# Designing a nanobody against a Eubacteriales head decoration protein

Target, head decoration protein from Eubacteriales (possibly one domain of it): MKVEKGKLIKESLNILASEKFTAFTYTVPASKGEMVEGRKIVKAGTILPENDATAKGVLLDDVDVTNGDNLGALIEQGFILKDRLPIAPATEAITALKQITFK

Starting nanobody, numbered sequentially along the chain: QVQLQQSGGGLVQAGGSLRLSCAASGRTSSIHTIGWFRQAPGKEREFVGGINLRDGSATYADSVRGRFTISRDDAKATVYLQMNSLKPEDTAVYYCATLVVRVYGGYPRSPLIWGQGTQVTVSS

Predicted structure:
């Protein structure tokens, strides 16, 4: 019997090009959420706090904010697949995120 | 590994105050944010407030803003929720939480780590 990874239990998109990254805990604001099948979700790959020169990182996983803000992991250093992001990174955000390489 | 141990809580009359504590142990240097949540009977768990441990800044749900204050004692690795002007609708089990990034099966995951919960009951 063999235990396999990659089961299709969860449909979250993996935005990382490499397992080499660092992230920090961030309070994800409910105002950044969008409705998905009765839940308010901030999608993985969202640049926070804004997709501009103030960017601090890229959200690692979907975060459910239906009942207010919630904790999420913000990638601050690593390699990110830009085509898997819900919104393309703005030039100013790429510049601000000095430790992230967008591929 | 990170563990969160809660204390405080109990029964208080409306208008009263309580302070909840959340003590972190283990690899606490990796904790950058502690959040407070609550769950009233028959409702989903909801955000109360959170504190950024790097700069001490805090945010609050609208329902508690001005009445609740989050603070910290870095020497004790402890975060506090000061609850003032309590109302019966504040009755709930209160939880603190943090987030730990893990790689599971080659895929990164960021599960929440929860304290054990503390009952707060506000009588009218």

All structures and outcomes here are computed predictions, not measurements.

## 1. p.Thr33Asn and p.Thr59Leu

Given p.Thr33Asn in CDR1 and p.Thr59Leu in CDR2, the variant is expected to bind about as well as the starting design. Binder Thr33 rests against target Thr25 and hydrogen-bonds to its backbone; asparagine keeps the packing, loses the bond and reaches target Leu71. Binder Leu59 settles against target Thr27, which threonine only grazes. Gains and losses may cancel, and neither mutation is kept.

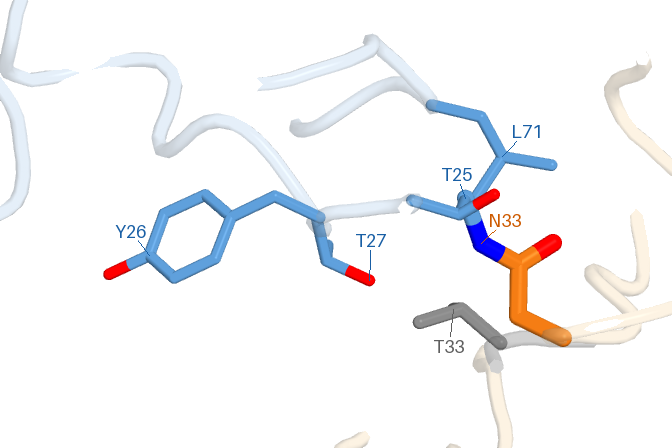
Binder p.Thr33Asn, with the old side chain in gray, the new one in orange, and target Thr25, Tyr26, Thr27 and Leu71 in blue. The close-ups each come from a single predicted structure, whose polar contacts are dashed; the text counts only contacts that most of the models share.

## 2. p.Gly105Asp

Binding-wise, the p.Gly105Asp variant is predicted to be essentially unchanged. Neither glycine nor aspartate at this CDR3 position makes a lasting contact with the target, so the added negative charge seems to find no partner. The starting design remains the best design so far.

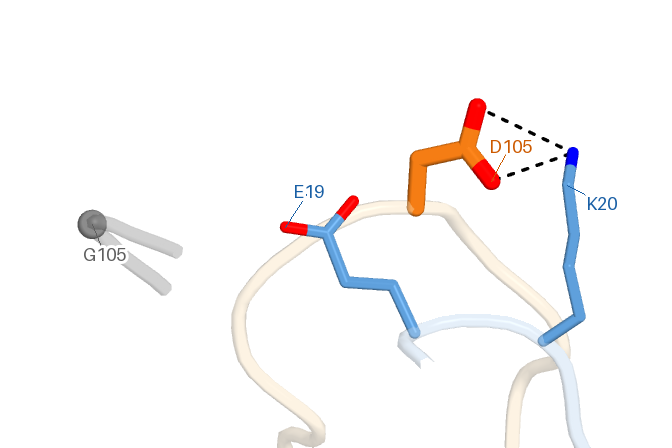
Binder p.Gly105Asp with target Glu19 and Lys20, the old binder superposed on the new pose.

## 3. p.Gly105Ser

It seems that p.Gly105Ser, placed in the starting design, is inconsequential for predicted binding. The small polar serine brushes target Glu19, where glycine has no stable contact. So light a touch apparently adds little, and the mutation is dropped.

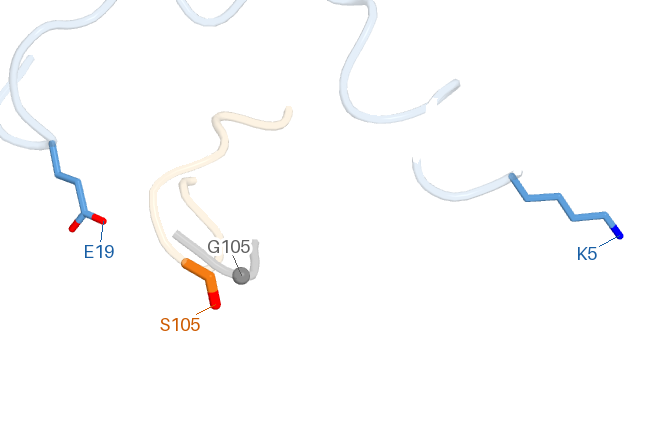
Binder p.Gly105Ser with target Lys5 and Glu19.

## 4. p.Gly105Ala

The prediction for p.Gly105Ala puts its effect on binding near zero. Alanine, like glycine, does not engage the target. With charged, polar and nonpolar replacements behaving alike, binder position 105 appears to lie outside the working interface. Glycine stays.

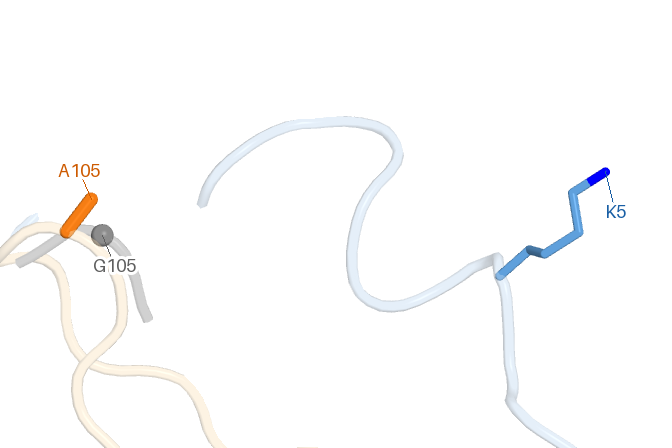
Binder p.Gly105Ala with target Lys5.

## 5. p.Pro108Ala

Should p.Pro108Ala be adopted, the target is expected to be held about equally tightly. In CDR3, binder Pro108 lies on a hydrophobic patch of target Leu16, Phe21 and Leu60. Alanine loses Leu16 but keeps the other two, suggesting that a small nonpolar side chain suffices without proline's ring. The mutation is not carried forward.

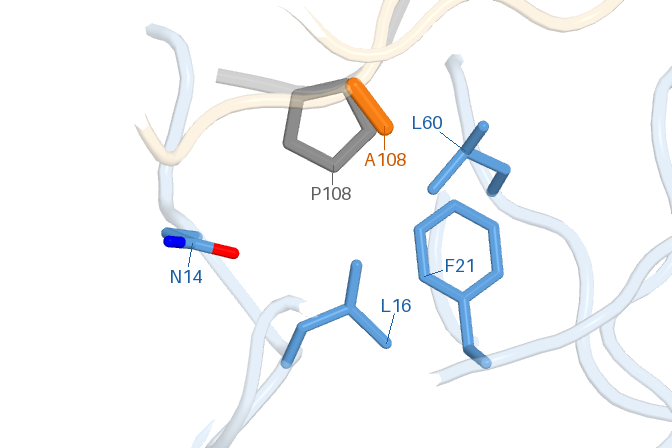
Binder p.Pro108Ala with target Asn14, Leu16, Phe21 and Leu60.

## 6. p.Ala97Phe and p.Gly106Ser

Given p.Ala97Phe and p.Gly106Ser, both in CDR3, binding is expected to fall far short of the starting design's. Beforehand, binder Ala97 grazes target Leu71 and binder Gly106 grazes target Glu19. The variant cannot be placed reliably on the target, so its contacts are unknown. Phenylalanine may be too bulky for the base of the loop, or the loop may need glycine's flexibility. Both mutations are discarded.

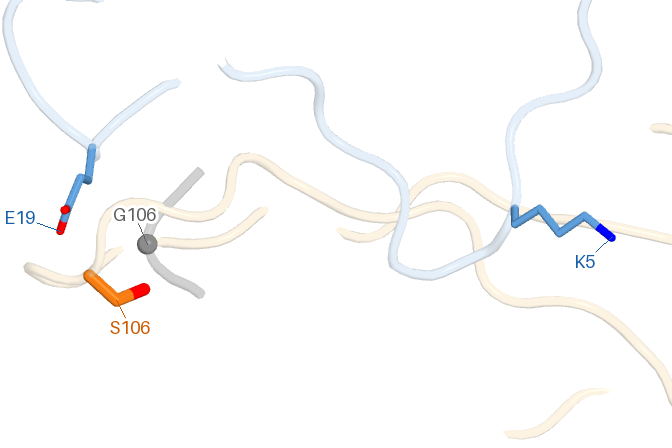
Binder p.Gly106Ser with target Lys5 and Glu19.

## 7. p.Val101Ser

In predicted binding, the p.Val101Ser variant is severely impaired. Binder Val101, in CDR3, sits against target Phe21, whereas serine only skims target Ala23. Binder Pro108 also loses target Leu60, and binder Ser110 loses a hydrogen bond to target Asp61, although binder Arg109 gains a salt bridge to that aspartate. A small hydroxyl side chain probably covers the hydrophobic patch poorly. Valine stays.

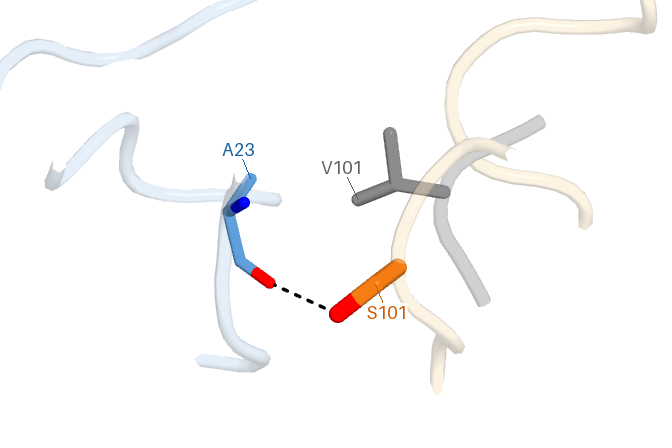
Binder p.Val101Ser with target Ala23, the old binder superposed on the new pose.

## 8. p.Thr33Ile

It seems that p.Thr33Ile, placed in the starting design, is favorable to predicted binding. Isoleucine gives up threonine's hydrogen bond to the target Thr25 backbone, but extends the packing from Thr25 to target Tyr26 and Leu71. The wider nonpolar contact plausibly outweighs both that bond and the lost contact between binder Arg54 and target Phe24. This variant becomes the best design so far.

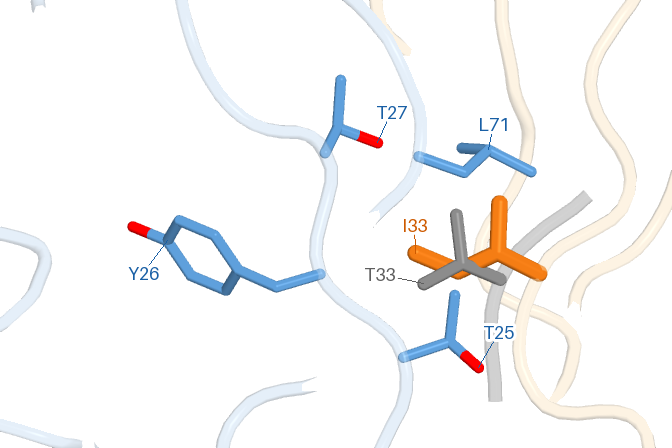
Binder p.Thr33Ile with target Thr25, Tyr26, Thr27 and Leu71.

## 9. p.Arg109Tyr and p.Ser110Phe

For p.Arg109Tyr with p.Ser110Phe, both in CDR3, the computed effect on binding is strongly unfavorable. In the best design so far, binder Ser110 hydrogen-bonds to target Asp61 through both backbone and side chain, while binder Arg109 lightly touches target Glu11, Leu60 and Asp61. No dependable pose emerges for the variant. Two aromatic rings may fit poorly on this partly acidic surface, but their effects cannot be separated. Neither is kept.

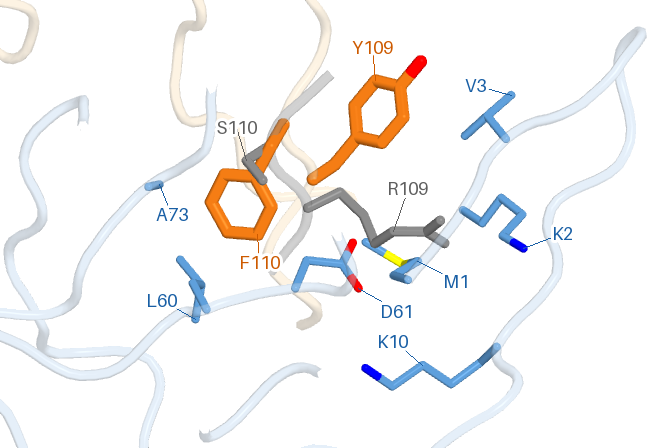
Binder p.Ser110Phe and p.Arg109Tyr with target residues including Lys10, Leu60, Asp61 and Ala73.

## 10. p.Tyr107Asn and p.Pro108Val

Should the CDR3 mutations p.Tyr107Asn and p.Pro108Val be adopted, the target is predicted to be held far more weakly. Binder Tyr107 leans on target Asn14, whereas the shorter asparagine merely grazes target Ser12. Binder Val108 retains proline's hydrophobic partners, but binder His32 loses its hold on target Phe24 and Thr25. The cost may come from the missing tyrosine or from a reshaped loop that unsettles CDR1. The pair is dropped.

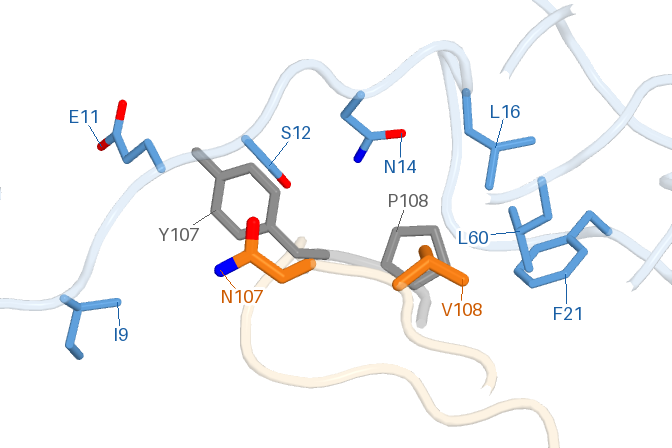
Binder p.Pro108Val and p.Tyr107Asn with target residues including Ser12, Asn14, Leu16, Phe21 and Leu60.

## 11. p.Pro111Val

Given p.Pro111Val, the variant is expected to surpass the best design so far in binding. Neither residue at this CDR3 position makes a sustained target contact, so direct contacts do not explain the gain. Binder Val101 does newly reach target Leu60, hinting that removing proline's backbone constraint lets the loop settle better. The mutation is carried forward with p.Thr33Ile.

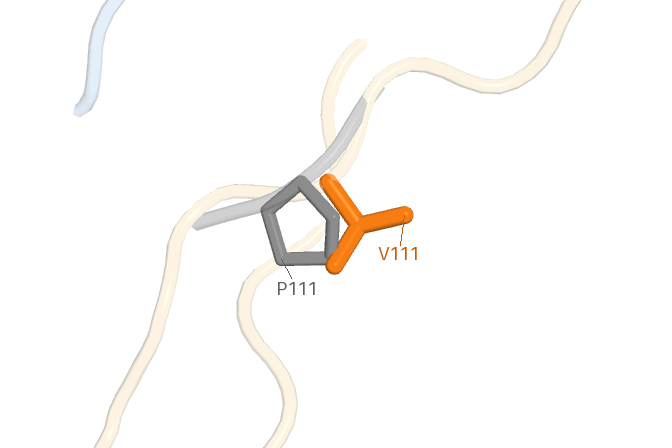
Binder p.Pro111Val, with no target residue near enough to draw.

## 12. p.Leu99Phe and p.Gly106Tyr

Binding-wise, the variant with p.Leu99Phe and p.Gly106Tyr in CDR3 is predicted to be greatly impaired. Binder Leu99 nestles among target Thr25, Leu71, Gly72 and Ala73, while binder Gly106 just reaches target Glu19. The variant's placement is too uncertain to read contacts from. A rigid ring may overfill leucine's site, or replacing glycine may distort the loop. Neither mutation is retained.

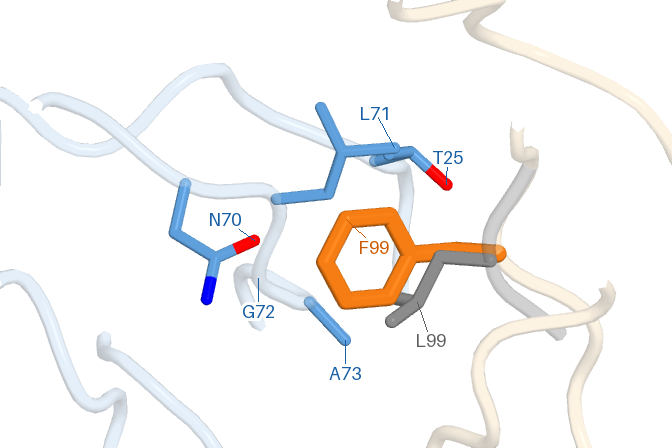
Binder p.Leu99Phe with target Thr25, Asn70, Leu71, Gly72 and Ala73, the variant superposed on the earlier design's pose.

## 13. p.Val101Met

Placed in the best design so far, p.Val101Met seems inconsequential for predicted binding. Methionine covers target Phe21 and Leu60 as valine does, and a new salt bridge from binder Arg109 to target Asp61 brings no evident benefit. Set beside the serine variant, this suggests that position 101 needs hydrophobicity more than a particular shape. Valine is retained.

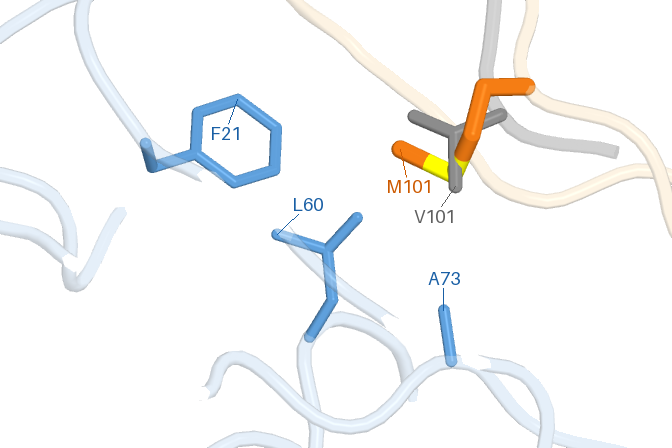
Binder p.Val101Met with target Phe21, Leu60 and Ala73.

## 14. p.Ile33Asn and p.Ser110Gly

The prediction for p.Ile33Asn with p.Ser110Gly gives their effect on binding as unfavorable. Binder Asn33 hydrogen-bonds to target Thr27 and the Thr25 backbone, but lacks isoleucine's packing against target Tyr26 and Leu71. Binder Gly110 keeps the backbone bond to target Asp61 and loses the one from serine's hydroxyl. Either loss could matter, and the new polar contacts apparently do not compensate. The pair is discarded.

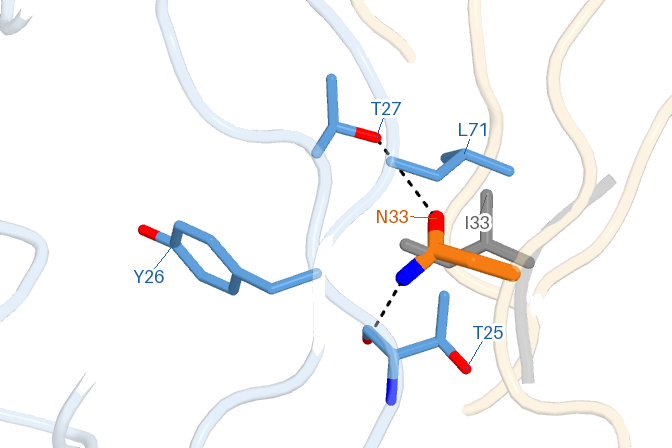
Binder p.Ile33Asn with target Thr25, Tyr26, Thr27 and Leu71.

## 15. p.Val103Leu

Should p.Val103Leu be adopted, the modelled grip on the target stays about the same. Neither valine nor leucine at this CDR3 position consistently meets the target, so the extra nonpolar bulk probably buries nothing useful. The best design so far is unchanged.

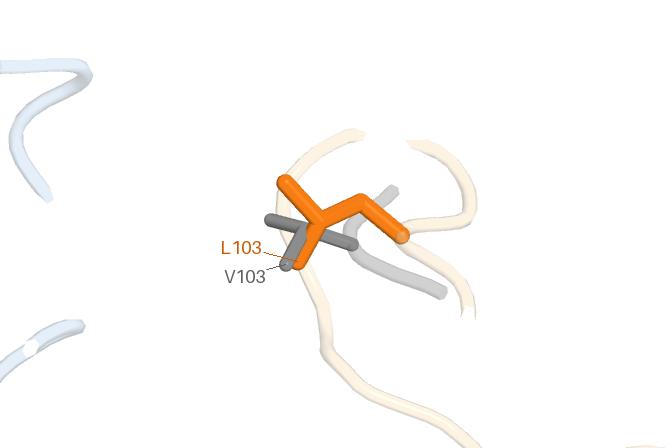
Binder p.Val103Leu, with no target residue close enough to show.

## 16. p.Arg109Gly and p.Leu112Trp

Given p.Arg109Gly and p.Leu112Trp in CDR3, the variant is expected to roughly equal the best design so far in binding. Binder Arg109 only brushes target Leu60 and Asp61, so glycine has little contact to lose. Binder Trp112 keeps leucine's contact with target Leu71 and adds Asn70, but binder Leu99 no longer packs against target Thr25 and Ala73. Contacts seem to be redistributed without net gain, and neither mutation is kept.

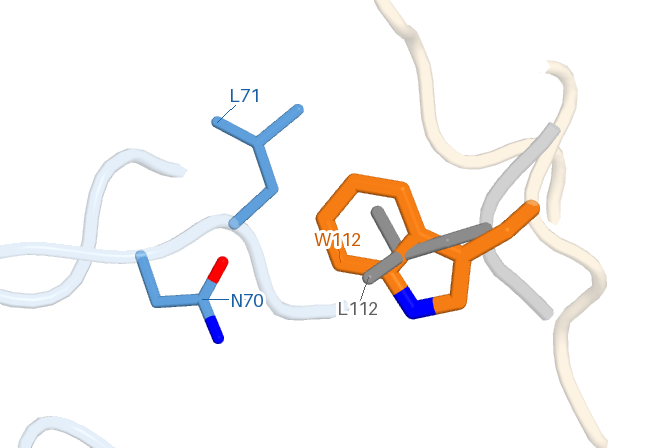
Binder p.Leu112Trp with target Asn70 and Leu71.

## 17. p.His32Glu and p.Tyr107Arg

In predicted binding, the variant with p.His32Glu in CDR1 and p.Tyr107Arg in CDR3 is improved. Like histidine, binder Glu32 lies against target Phe24 and bonds to the target Thr25 backbone, and it adds a hydrogen bond to that threonine's side chain. Binder Arg107 preserves tyrosine's contact with target Asn14, while its long, positively charged side chain adds a hydrogen bond to the target Ser12 backbone and a salt bridge with target Asp61. Either mutation or both may be responsible, and both are carried forward.

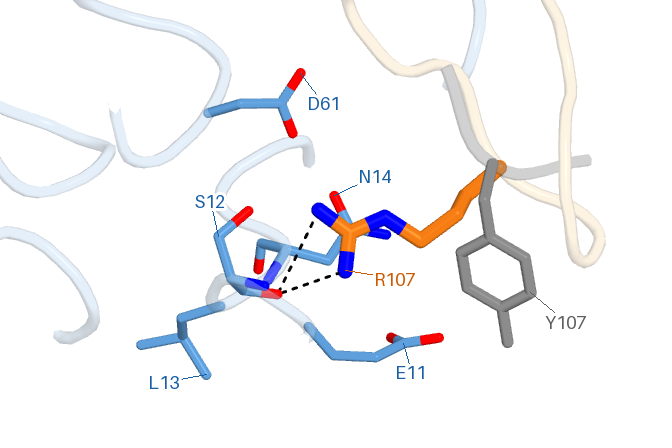
Binder p.Tyr107Arg with target Glu11, Ser12, Leu13, Asn14 and Asp61.

## 18. p.Leu99Asp and p.Arg107Pro

It seems that p.Leu99Asp and p.Arg107Pro, placed in the best design so far, are highly unfavorable to predicted binding. Binder Asp99 makes a backbone hydrogen bond to target Thr25 but loses target Leu71 and Ala73, and binder Pro107 keeps none of arginine's contacts. The pose shifts, and binder Ile33 also loses target Leu71. A charge in a largely nonpolar site and the missing salt bridge are both plausible causes. Neither mutation is kept.

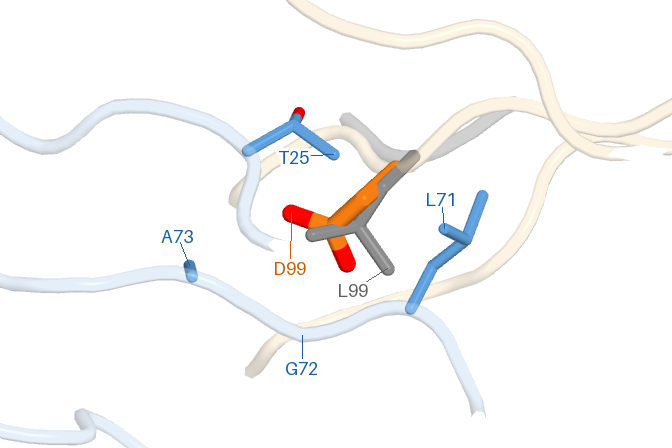
Binder p.Leu99Asp with target Thr25, Leu71, Gly72 and Ala73.

## The resulting design

The best design overall is variant 17, which carries p.His32Glu, p.Thr33Ile, p.Tyr107Arg and p.Pro111Val. It is predicted to bind far better than the starting design, and its interface is modelled with confidence.

Final sequence: QVQLQQSGGGLVQAGGSLRLSCAASGRTSSIEIIGWFRQAPGKEREFVGGINLRDGSATYADSVRGRFTISRDDAKATVYLQMNSLKPEDTAVYYCATLVVRVYGGRPRSVLIWGQGTQVTVSS

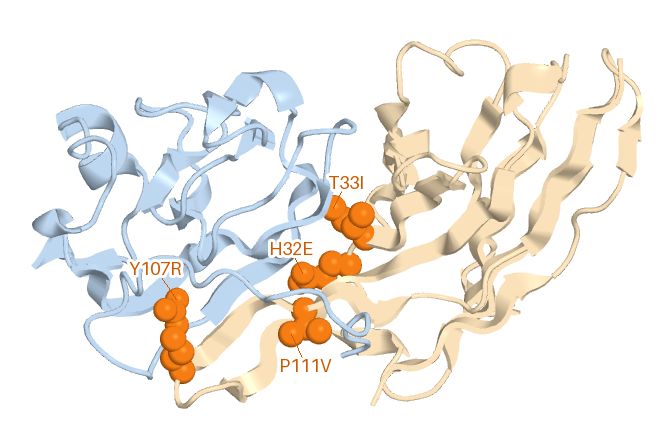
The whole final complex, with the target in pale blue, the binder in pale orange and the side chains that differ from the start as orange spheres.

## What this target wants from a binder

The predictions favor aliphatic side chains over the target strands around Thr25 and Leu71, supplied by binder Ile33, Leu99 and Leu112. The patch of target Leu16, Phe21 and Leu60 also favors nonpolar cover: valine or methionine at binder position 101, and proline or alanine at 108. Valine is preferred to proline at binder position 111, probably through loop shape.

Polar contacts surround this packing. Binder Glu32 bonds to target Thr25, binder Arg107 and Ser110 engage target Asp61, and binder Arg109 pairs with target Glu11 in the final model, though that arginine appears replaceable. The framework takes part too, through positions never varied here: binder Glu44 pairs with target Arg39, binder residues 44 to 47 all meet target Asn67, and binder Phe47 covers target Thr27, Gly68 and Asp69.

On the binder, the predictions argue most directly against serine at 101. They also disfavor variants with phenylalanine at 97, phenylalanine or aspartate at 99, a replaced Gly106, asparagine or proline at 107, aromatics at 109 and 110, or Asn33 with Gly110, although all of that evidence comes from paired mutations. The substitutions tried at 103 and 105 make little predicted difference.